# A nanobody against a peptidase S12 Pab87-related domain

A lone phenylalanine is the only aromatic residue at this site on the target, a peptidase S12 Pab87-related C-terminal domain-containing protein from a Verrucomicrobiota bacterium. It shares a surface of strands, loops and helix with small and aliphatic side chains, four acidic residues and a lysine.

Target sequence: MFGQKLRARYHITDTWLRRDGNWQIVASQAHRYYEDPAVGKADPNKFADFIGTYELASGQTRAVLSEGDTLFVERNGKKDQLLPETSDLFFRKGVEGRILFRYDKDGKVDALIDRRNNEDVVWRKKS

Starting nanobody (VHH, 125 residues): EVQLLESGGGLVQPGGSLRLSCAASGRTFSTYAIGWFRQAPGKGREFVATIYSSGKYTYYGDSVKGRFTISRDNSKNTAYLQMNSLRAEDTAVYYCAAAKIQSPNIKNENAYDYWGQGTQVTVSS

Computed backbone of the complex, before any changes:
């Protein structure tokens, strides 16, 4: 007899075998899958700090813009909402990874960090 | 959904100063970028200055940089343009504008959703 148990970020599969007249679990396997974090609270007073055009060394660009209490990133005409995980850390729905804004010593944003897996990709703010 | 009313225009001698005000109605002023544009007789609108919603970031047209200062008071739903060292070429109708979307494209008049009626500034000896 086989049983399966499902949890939020893991699928758990238990393999049972009959031993000594009883069913026993002989293997348990957890399989991780991506799930968005809970939406936290933004600080819209910070949004003006983030607005700008950001550029990779290759010349690729990405714009950040805001409307009311909502922050967006735009590339090639496609606008994706930035949802807050915290007031300082953002994500896009269904996209594994985080968006973080780097402040310089003068308290101005000078880069956008696209954090994915074990890699940070730095987009520098133009001008 | 927001209405803008400029004031403070008038006649001033070269080298003089004026302070323009842009009073806004509506609850969302504090999230809008506010810009000033001007239109001299016979020509299109020219970007003058913009201030983002926080008041922390300001941008100026090259012809006014160093002479004009934009500011805002979100508690009064008002933005200001302090104009110093005025020149004859500053003569124009000055328009206040508001943008719902704060974007890197704020020097372009097409980024602005709401416009005031304008106030005349005349610099003449």
């Amino acid at each position: 007899m086989f049983g399966q148990k499902l949890r939020a970020r893991y699928h758990i599969t238990d393999t049972w075998l009959r031993r000594d007249g009883n069913w026993q679990i002989v293997a348990s396997q957890a399989h991780r899958y991506y799930e968005d974090p809970a939406v936290g609270k933004a600080d819209p007073n910070k949004f003006a700090d983030f607005i700008g055009t950001y550029e990779l060394a290759s010349g690729q660009t990405r714009a950040v813009l805001s409307e009311g209490d909502t922050l967006f990133v735009e590339r090639n005409g496609k606008k994706d909402q930035l949802l807050p995980e915290t007031s300082d850390l953002f994500f896009r729905k269904g996209v594994e990874g985080r968006i973080l804004f780097r402040y310089d010593k003068d308290g101005k944003v000078d880069a956008l960090i696209d954090r994915r897996n074990n890699e940070d990709v730095v987009w520098r703010k133009k001008s | 959904e927001v209405q803008l009313l400029e004031s403070g225009g008038g006649l001033v001698q070269p080298g003089g100063s004026l302070r323009l005000s842009c009073a806004a109605s509506g609850r969302t002023f504090s999230t809008y970028a506010i810009g000033w544009f001007r239109q001299a007789p016979g020509k299109g609108r020219e970007f003058v200055a913009t201030i983002y919603s926080s008041g922390k970031y300001t941008y100026y047209g090259d012809s006014v940089k160093g002479r004009f200062t934009i500011s805002r008071d979100n508690s009064k739903n008002t933005a200001y343009l302090q104009m110093n060292s005025l020149r004859a070429e500053d003569t124009a109708v000055y328009y206040c504008a508001a943008a719902k979307i704060q974007s890197p494209n704020i020097k372009n008049e097409n980024a602005y959703d709401y416009w005031g009626q304008g106030t005349q500034v005349t610099v003449s000896s």

Every structure and every effect on binding here is a computer prediction, not a measurement. Numbering is sequential along each chain, with no antibody scheme. Each step mutates the template, meaning the best design so far, and residues belong to the binder unless marked as the target's.

At the start, Y52, K56 and Y57 in the binder's CDR2 loop meet the region around target A48, D49 and I51. In CDR3, I101, Q102 and P104 lie against target L65 to E67, I51 and G52, while T31 in CDR1 rests on target G68.

## CDR2 and the target helix

Step 1 combines Y52E and S54A in CDR2 with K100D in CDR3, and predicted binding strength is far lower than for the template. In the template, Y52 lies against target A48 and I51, S54 grazes target N45 and A48, and K100 brushes target S66 to G68. The variant cannot be placed reliably. Losing a ring and adding two carboxylates near an acidic surface is plausibly unfavorable, but no single mutation can be blamed.

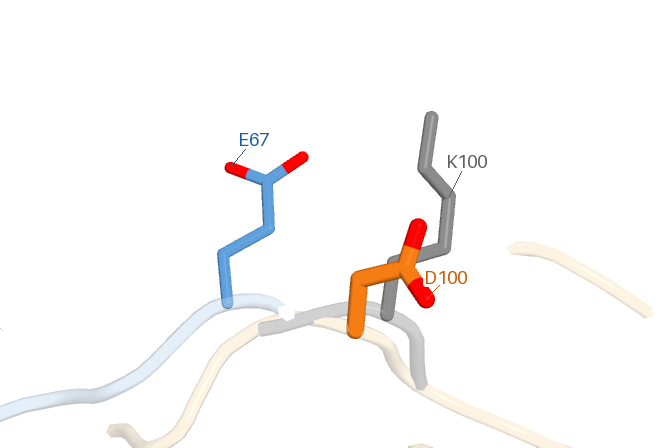
K100D is shown near target E67 with the variant laid onto the template's pose, the old side chain gray, the new one orange and the target blue. Here and below, any dashes link polar atoms that lie close in one sampled model; the text follows the consensus of the predictions, so the two can differ.

Step 2 makes Y57R in CDR2, and the predicted consequence is weakened binding. Tyrosine rests on target A48 and D49 and hydrogen-bonds to the latter. Arginine forms a salt bridge with that aspartate, but gives up the packing and approaches the like charge of target K125. The new ion pair apparently does not replace what tyrosine supplies, and the template stands.

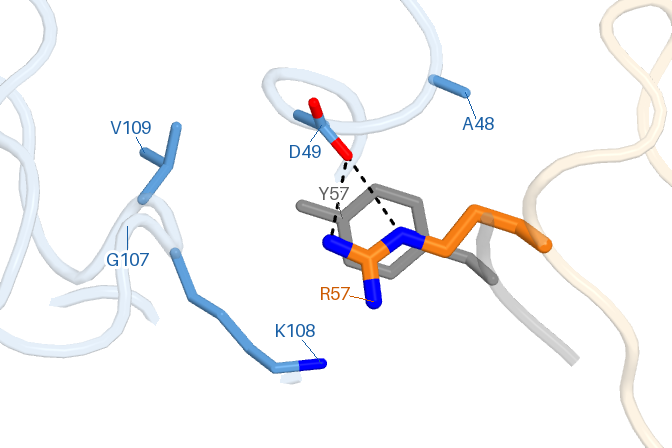
Y57R is shown with target A48, D49, G107, K108 and V109.

## The strand face and its neighboring loop

Step 3 brings T31S, S54K and I101W, one in each CDR, and with these included the binder is expected to outbind the template. I101 reaches only target L65 and E67, whereas the broad tryptophan ring also covers target S66, F72 and K79. K54 replaces serine's glancing contacts with packing against target P44 and a salt bridge to target D69. S31 loosens the contact with target G68. Added coverage and charge pairing are both likely contributors, and all three mutations enter the template.

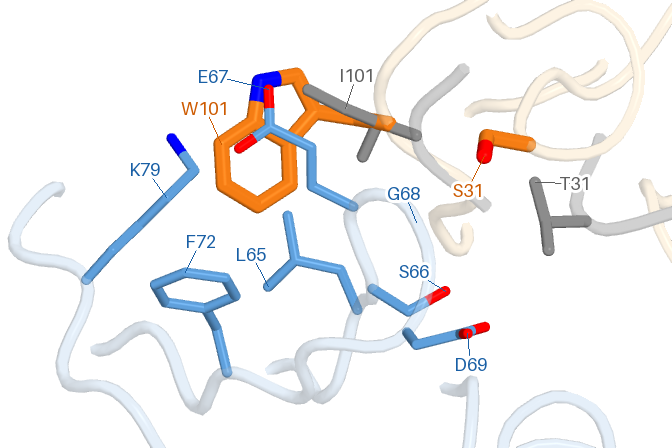
I101W and T31S are shown with target L65 to D69, F72 and K79.

Step 4 pairs K54R with W101K, which lowers predicted affinity with the new template as the baseline. R54 keeps lysine's contacts and adds a hydrogen bond to target N45. K101 retains only target L65 from tryptophan's footprint and puts a positive charge near target K79, while S103 loses its contact with target L65. Position 101 looks the likelier cause, though it is not tested alone. Neither mutation is kept.

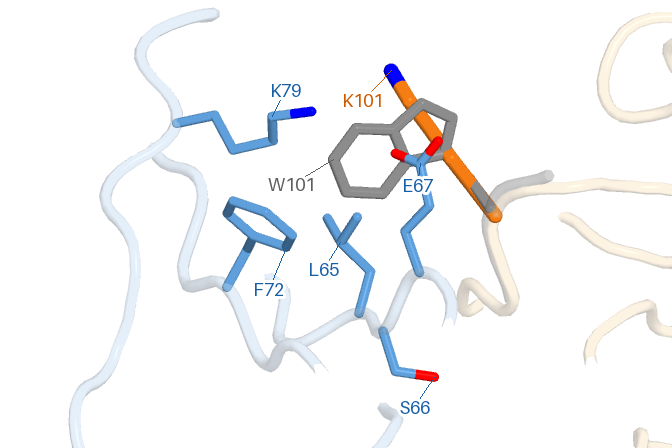
W101K is shown with target L65, S66, E67, F72 and K79.

Step 5 makes Q102F in CDR3, which the model says greatly weakens the interface. Q102 pairs backbone to backbone with target S66 and makes a further hydrogen bond to it. The variant has no dependable bound position, so its contacts cannot be read. A rigid, nonpolar ring may fit poorly where a flexible amide sits.

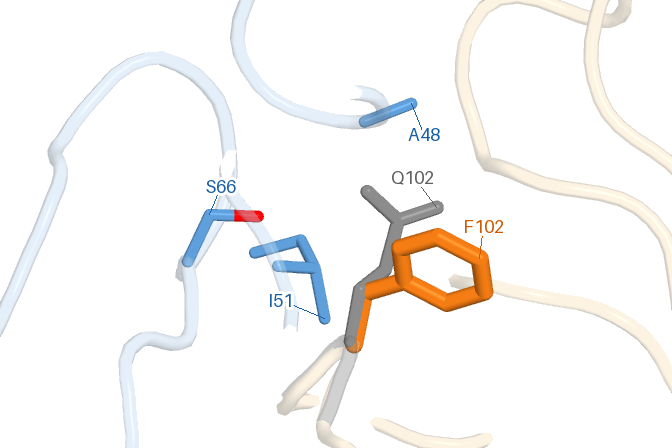
Q102F is shown with target A48, I51 and S66.

## The CDR2 tyrosines and the middle of CDR3

Step 6 combines Y52F, Y57G and P104L, and computed binding strength falls far below the template's. The template's tyrosines cover target A48, D49 and I51, and P104 sits against target G52 and A63. No convincing complex emerges for the variant. It loses a hydroxyl, a whole aromatic side chain and proline's backbone restraint together, and any of these could matter.

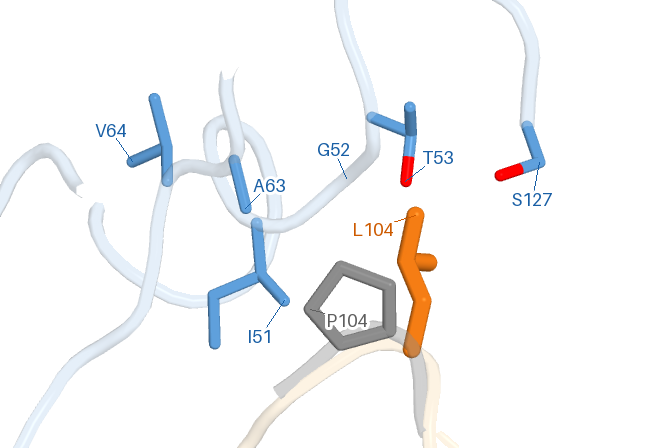
P104L, laid onto the template's pose, is shown with target I51, G52, T53, A63 and V64.

Step 7 introduces Y52M, Y57V and S103P, with greatly weakened binding as the predicted consequence. Again the binder's placement is uncertain. Methionine and valine are hydrophobic, but offer neither flat rings for target A48 nor a hydroxyl for target D49. Proline replaces a serine that touches target L65, and might distort the backbone pairing next door. These effects cannot be separated.

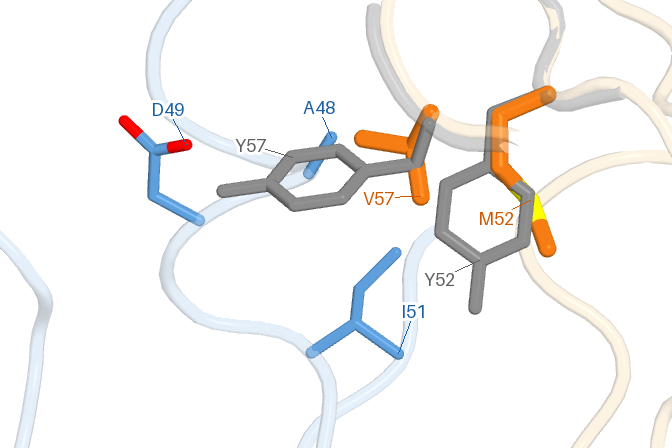
Y57V and Y52M, laid onto the template's pose, are shown with target A48, D49 and I51.

Step 8 makes Q102T, and a binder carrying it is expected to underperform the template by a wide margin. Glutamine's hydrogen bonds to target S66 give way to a complex that cannot be modelled with confidence. Threonine is small and polar, so excess bulk cannot explain both this result and Q102F. Glutamine's particular length and shape may be what counts.

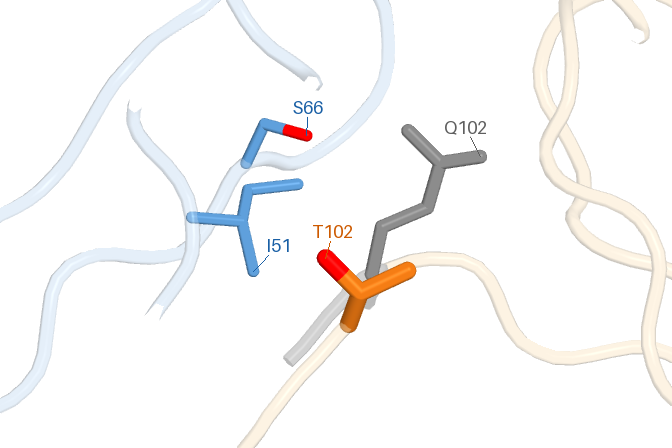
Q102T, laid onto the template's pose, is shown with target I51 and S66.

Step 9 joins S31Y in CDR1 to Y57W in CDR2, and relative to the template this lowers modelled affinity. Y31 settles onto target G68, and P104 gains contact with target I51. W57 still covers target A48 and D49 but lacks tyrosine's hydrogen bond. Nearby, K56 loses its salt bridge to target D49, and K54 leaves target P44. The losses in CDR2 may outweigh the added packing, and the template remains that of step 3.

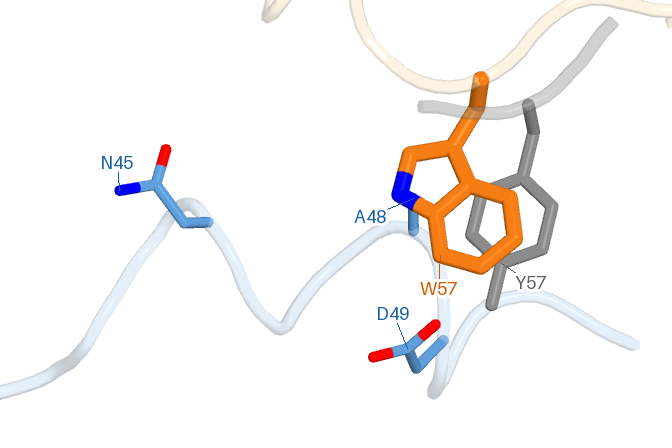
Y57W is shown with target N45, A48 and D49.

## Farther along CDR3

Step 10 makes N105R, and the model says it strengthens the interface. Asparagine has no persistent contact with the target, whereas the longer arginine reaches target E74 on a strand and forms a salt bridge. It also comes near target K79, but the attraction seems to outweigh that repulsion. R105 joins the template.

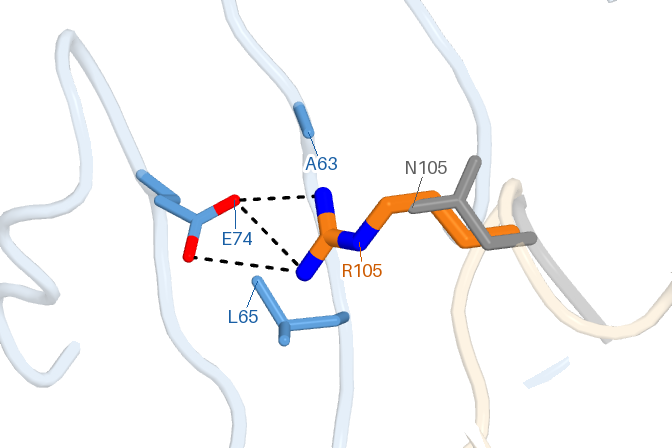
N105R is shown with target A63, L65 and E74.

Step 11 makes A111R, also in CDR3, and predicted binding strength is lower than for the template. Neither residue touches the target consistently. R105 is no longer close to target K79, which should if anything help, so the contacts do not explain the result. A111 stays.

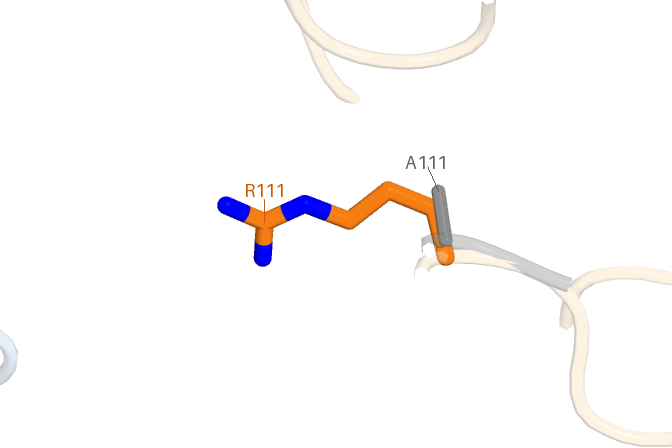
A111R is shown with no target residue close enough to be drawn.

## Around target S66 and G68

Step 12 pairs S31N with A33P in CDR1, and the computed consequence is strengthened binding. N31 rests against target G68, which serine only grazes. Position 33 makes no lasting contact before or after, although proline could stiffen the loop. Elsewhere, K56 gains packing against target A48 and K100 against target E67, while K54 loses a contact with target N45 and Q102 keeps only its backbone bond to target S66. Neither mutation can be credited alone, and both are carried forward.

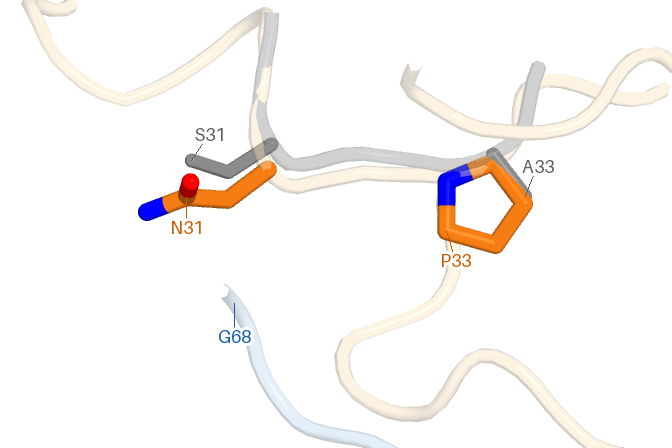
S31N and A33P are shown with target G68.

Step 13 makes Q102S in CDR3, and with it the binder is predicted to fall far short of the template. The backbone hydrogen bond to target S66 survives, but K100 loses its packing and salt bridge with target E67, and K56 slips off target A48. Taken with the phenylalanine and threonine variants, this suggests that glutamine helps seat the surrounding loops, a role its direct contacts do not reveal.

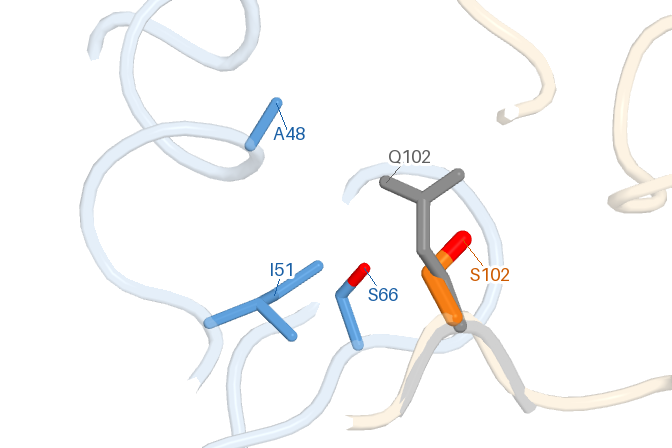
Q102S is shown with target A48, I51 and S66.

## Around target D49 and G52

Step 14 applies Y57R to the current template, and against that baseline it lowers predicted affinity. This time arginine lies against target A48 and D49 as well as forming a salt bridge with the aspartate, and Q102 gains contact with target I51. However, K56 loses both its packing on target A48 and its own bridge to target D49. The two cations may compete here. In both backgrounds, the neutral, hydrogen-bonding tyrosine fares better, and it stays.

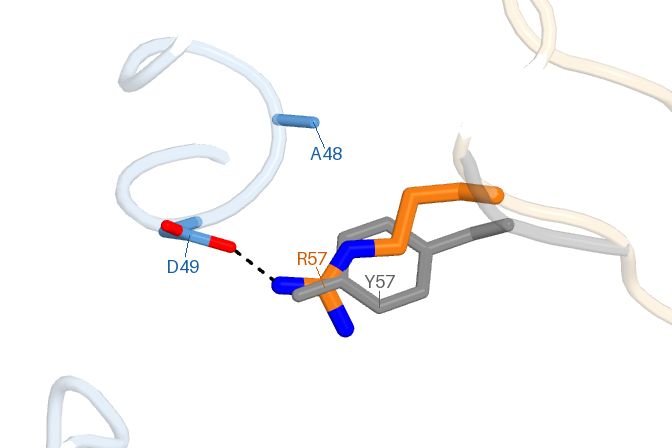
Y57R is shown with target A48 and D49.

Step 15 combines N31V in CDR1 with P104A in CDR3, which according to the model weakens the interface. Valine preserves the contact with target G68. Proline fits against target G52 and A63, whereas alanine only skims target I51 and G52, and K56 loses contact with target A48. Loss of the proline ring is a reasonable explanation, though valine may contribute. Neither mutation is kept.

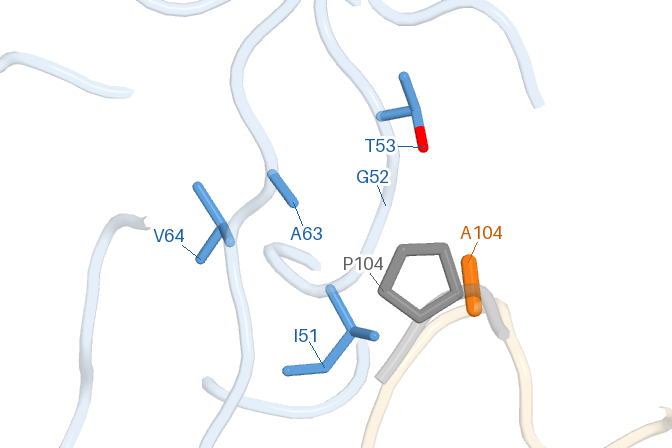
P104A is shown with target I51, G52, T53, A63 and V64.

## The whole interface

The best design is the template from step 12, carrying T31N, A33P, S54K, I101W and N105R relative to the start. It is predicted to bind far better than the starting nanobody, and its interface is modelled with confidence.

Final sequence: EVQLLESGGGLVQPGGSLRLSCAASGRTFSNYPIGWFRQAPGKGREFVATIYSKGKYTYYGDSVKGRFTISRDNSKNTAYLQMNSLRAEDTAVYYCAAAKWQSPRIKNENAYDYWGQGTQVTVSS

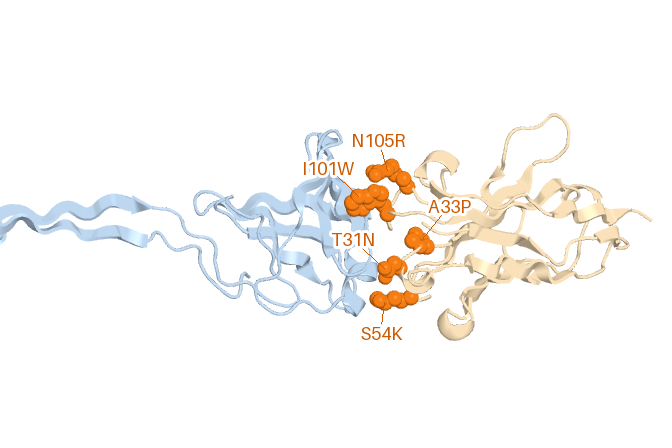
The final complex is shown with the target pale blue, the binder pale orange and the side chains that differ from the start as orange spheres.

Along the strands, the predictions favor a broad aromatic side chain at binder position 101 over target L65 and F72, glutamine at 102 beside target S66, and probably proline at 104 against target G52 and A63. At the helix, they favor tyrosines at 52 and 57, the latter hydrogen-bonded to target D49. In CDR1, they favor asparagine at 31 together with proline at 33. Of these preferences, only those at 57 and 102 rest on single mutations.

Positive charge is favored where it has an acidic partner: binder K54, K56, K100 and R105 pair with target D69, D49, E67 and E74, respectively. The predictions argue against replacing Q102 and against arginine at 57 or at the noncontacting position 111. Less directly, they also discourage stripping the CDR2 rings, placing lysine at 101 near target K79, and bringing carboxylates to this already acidic surface.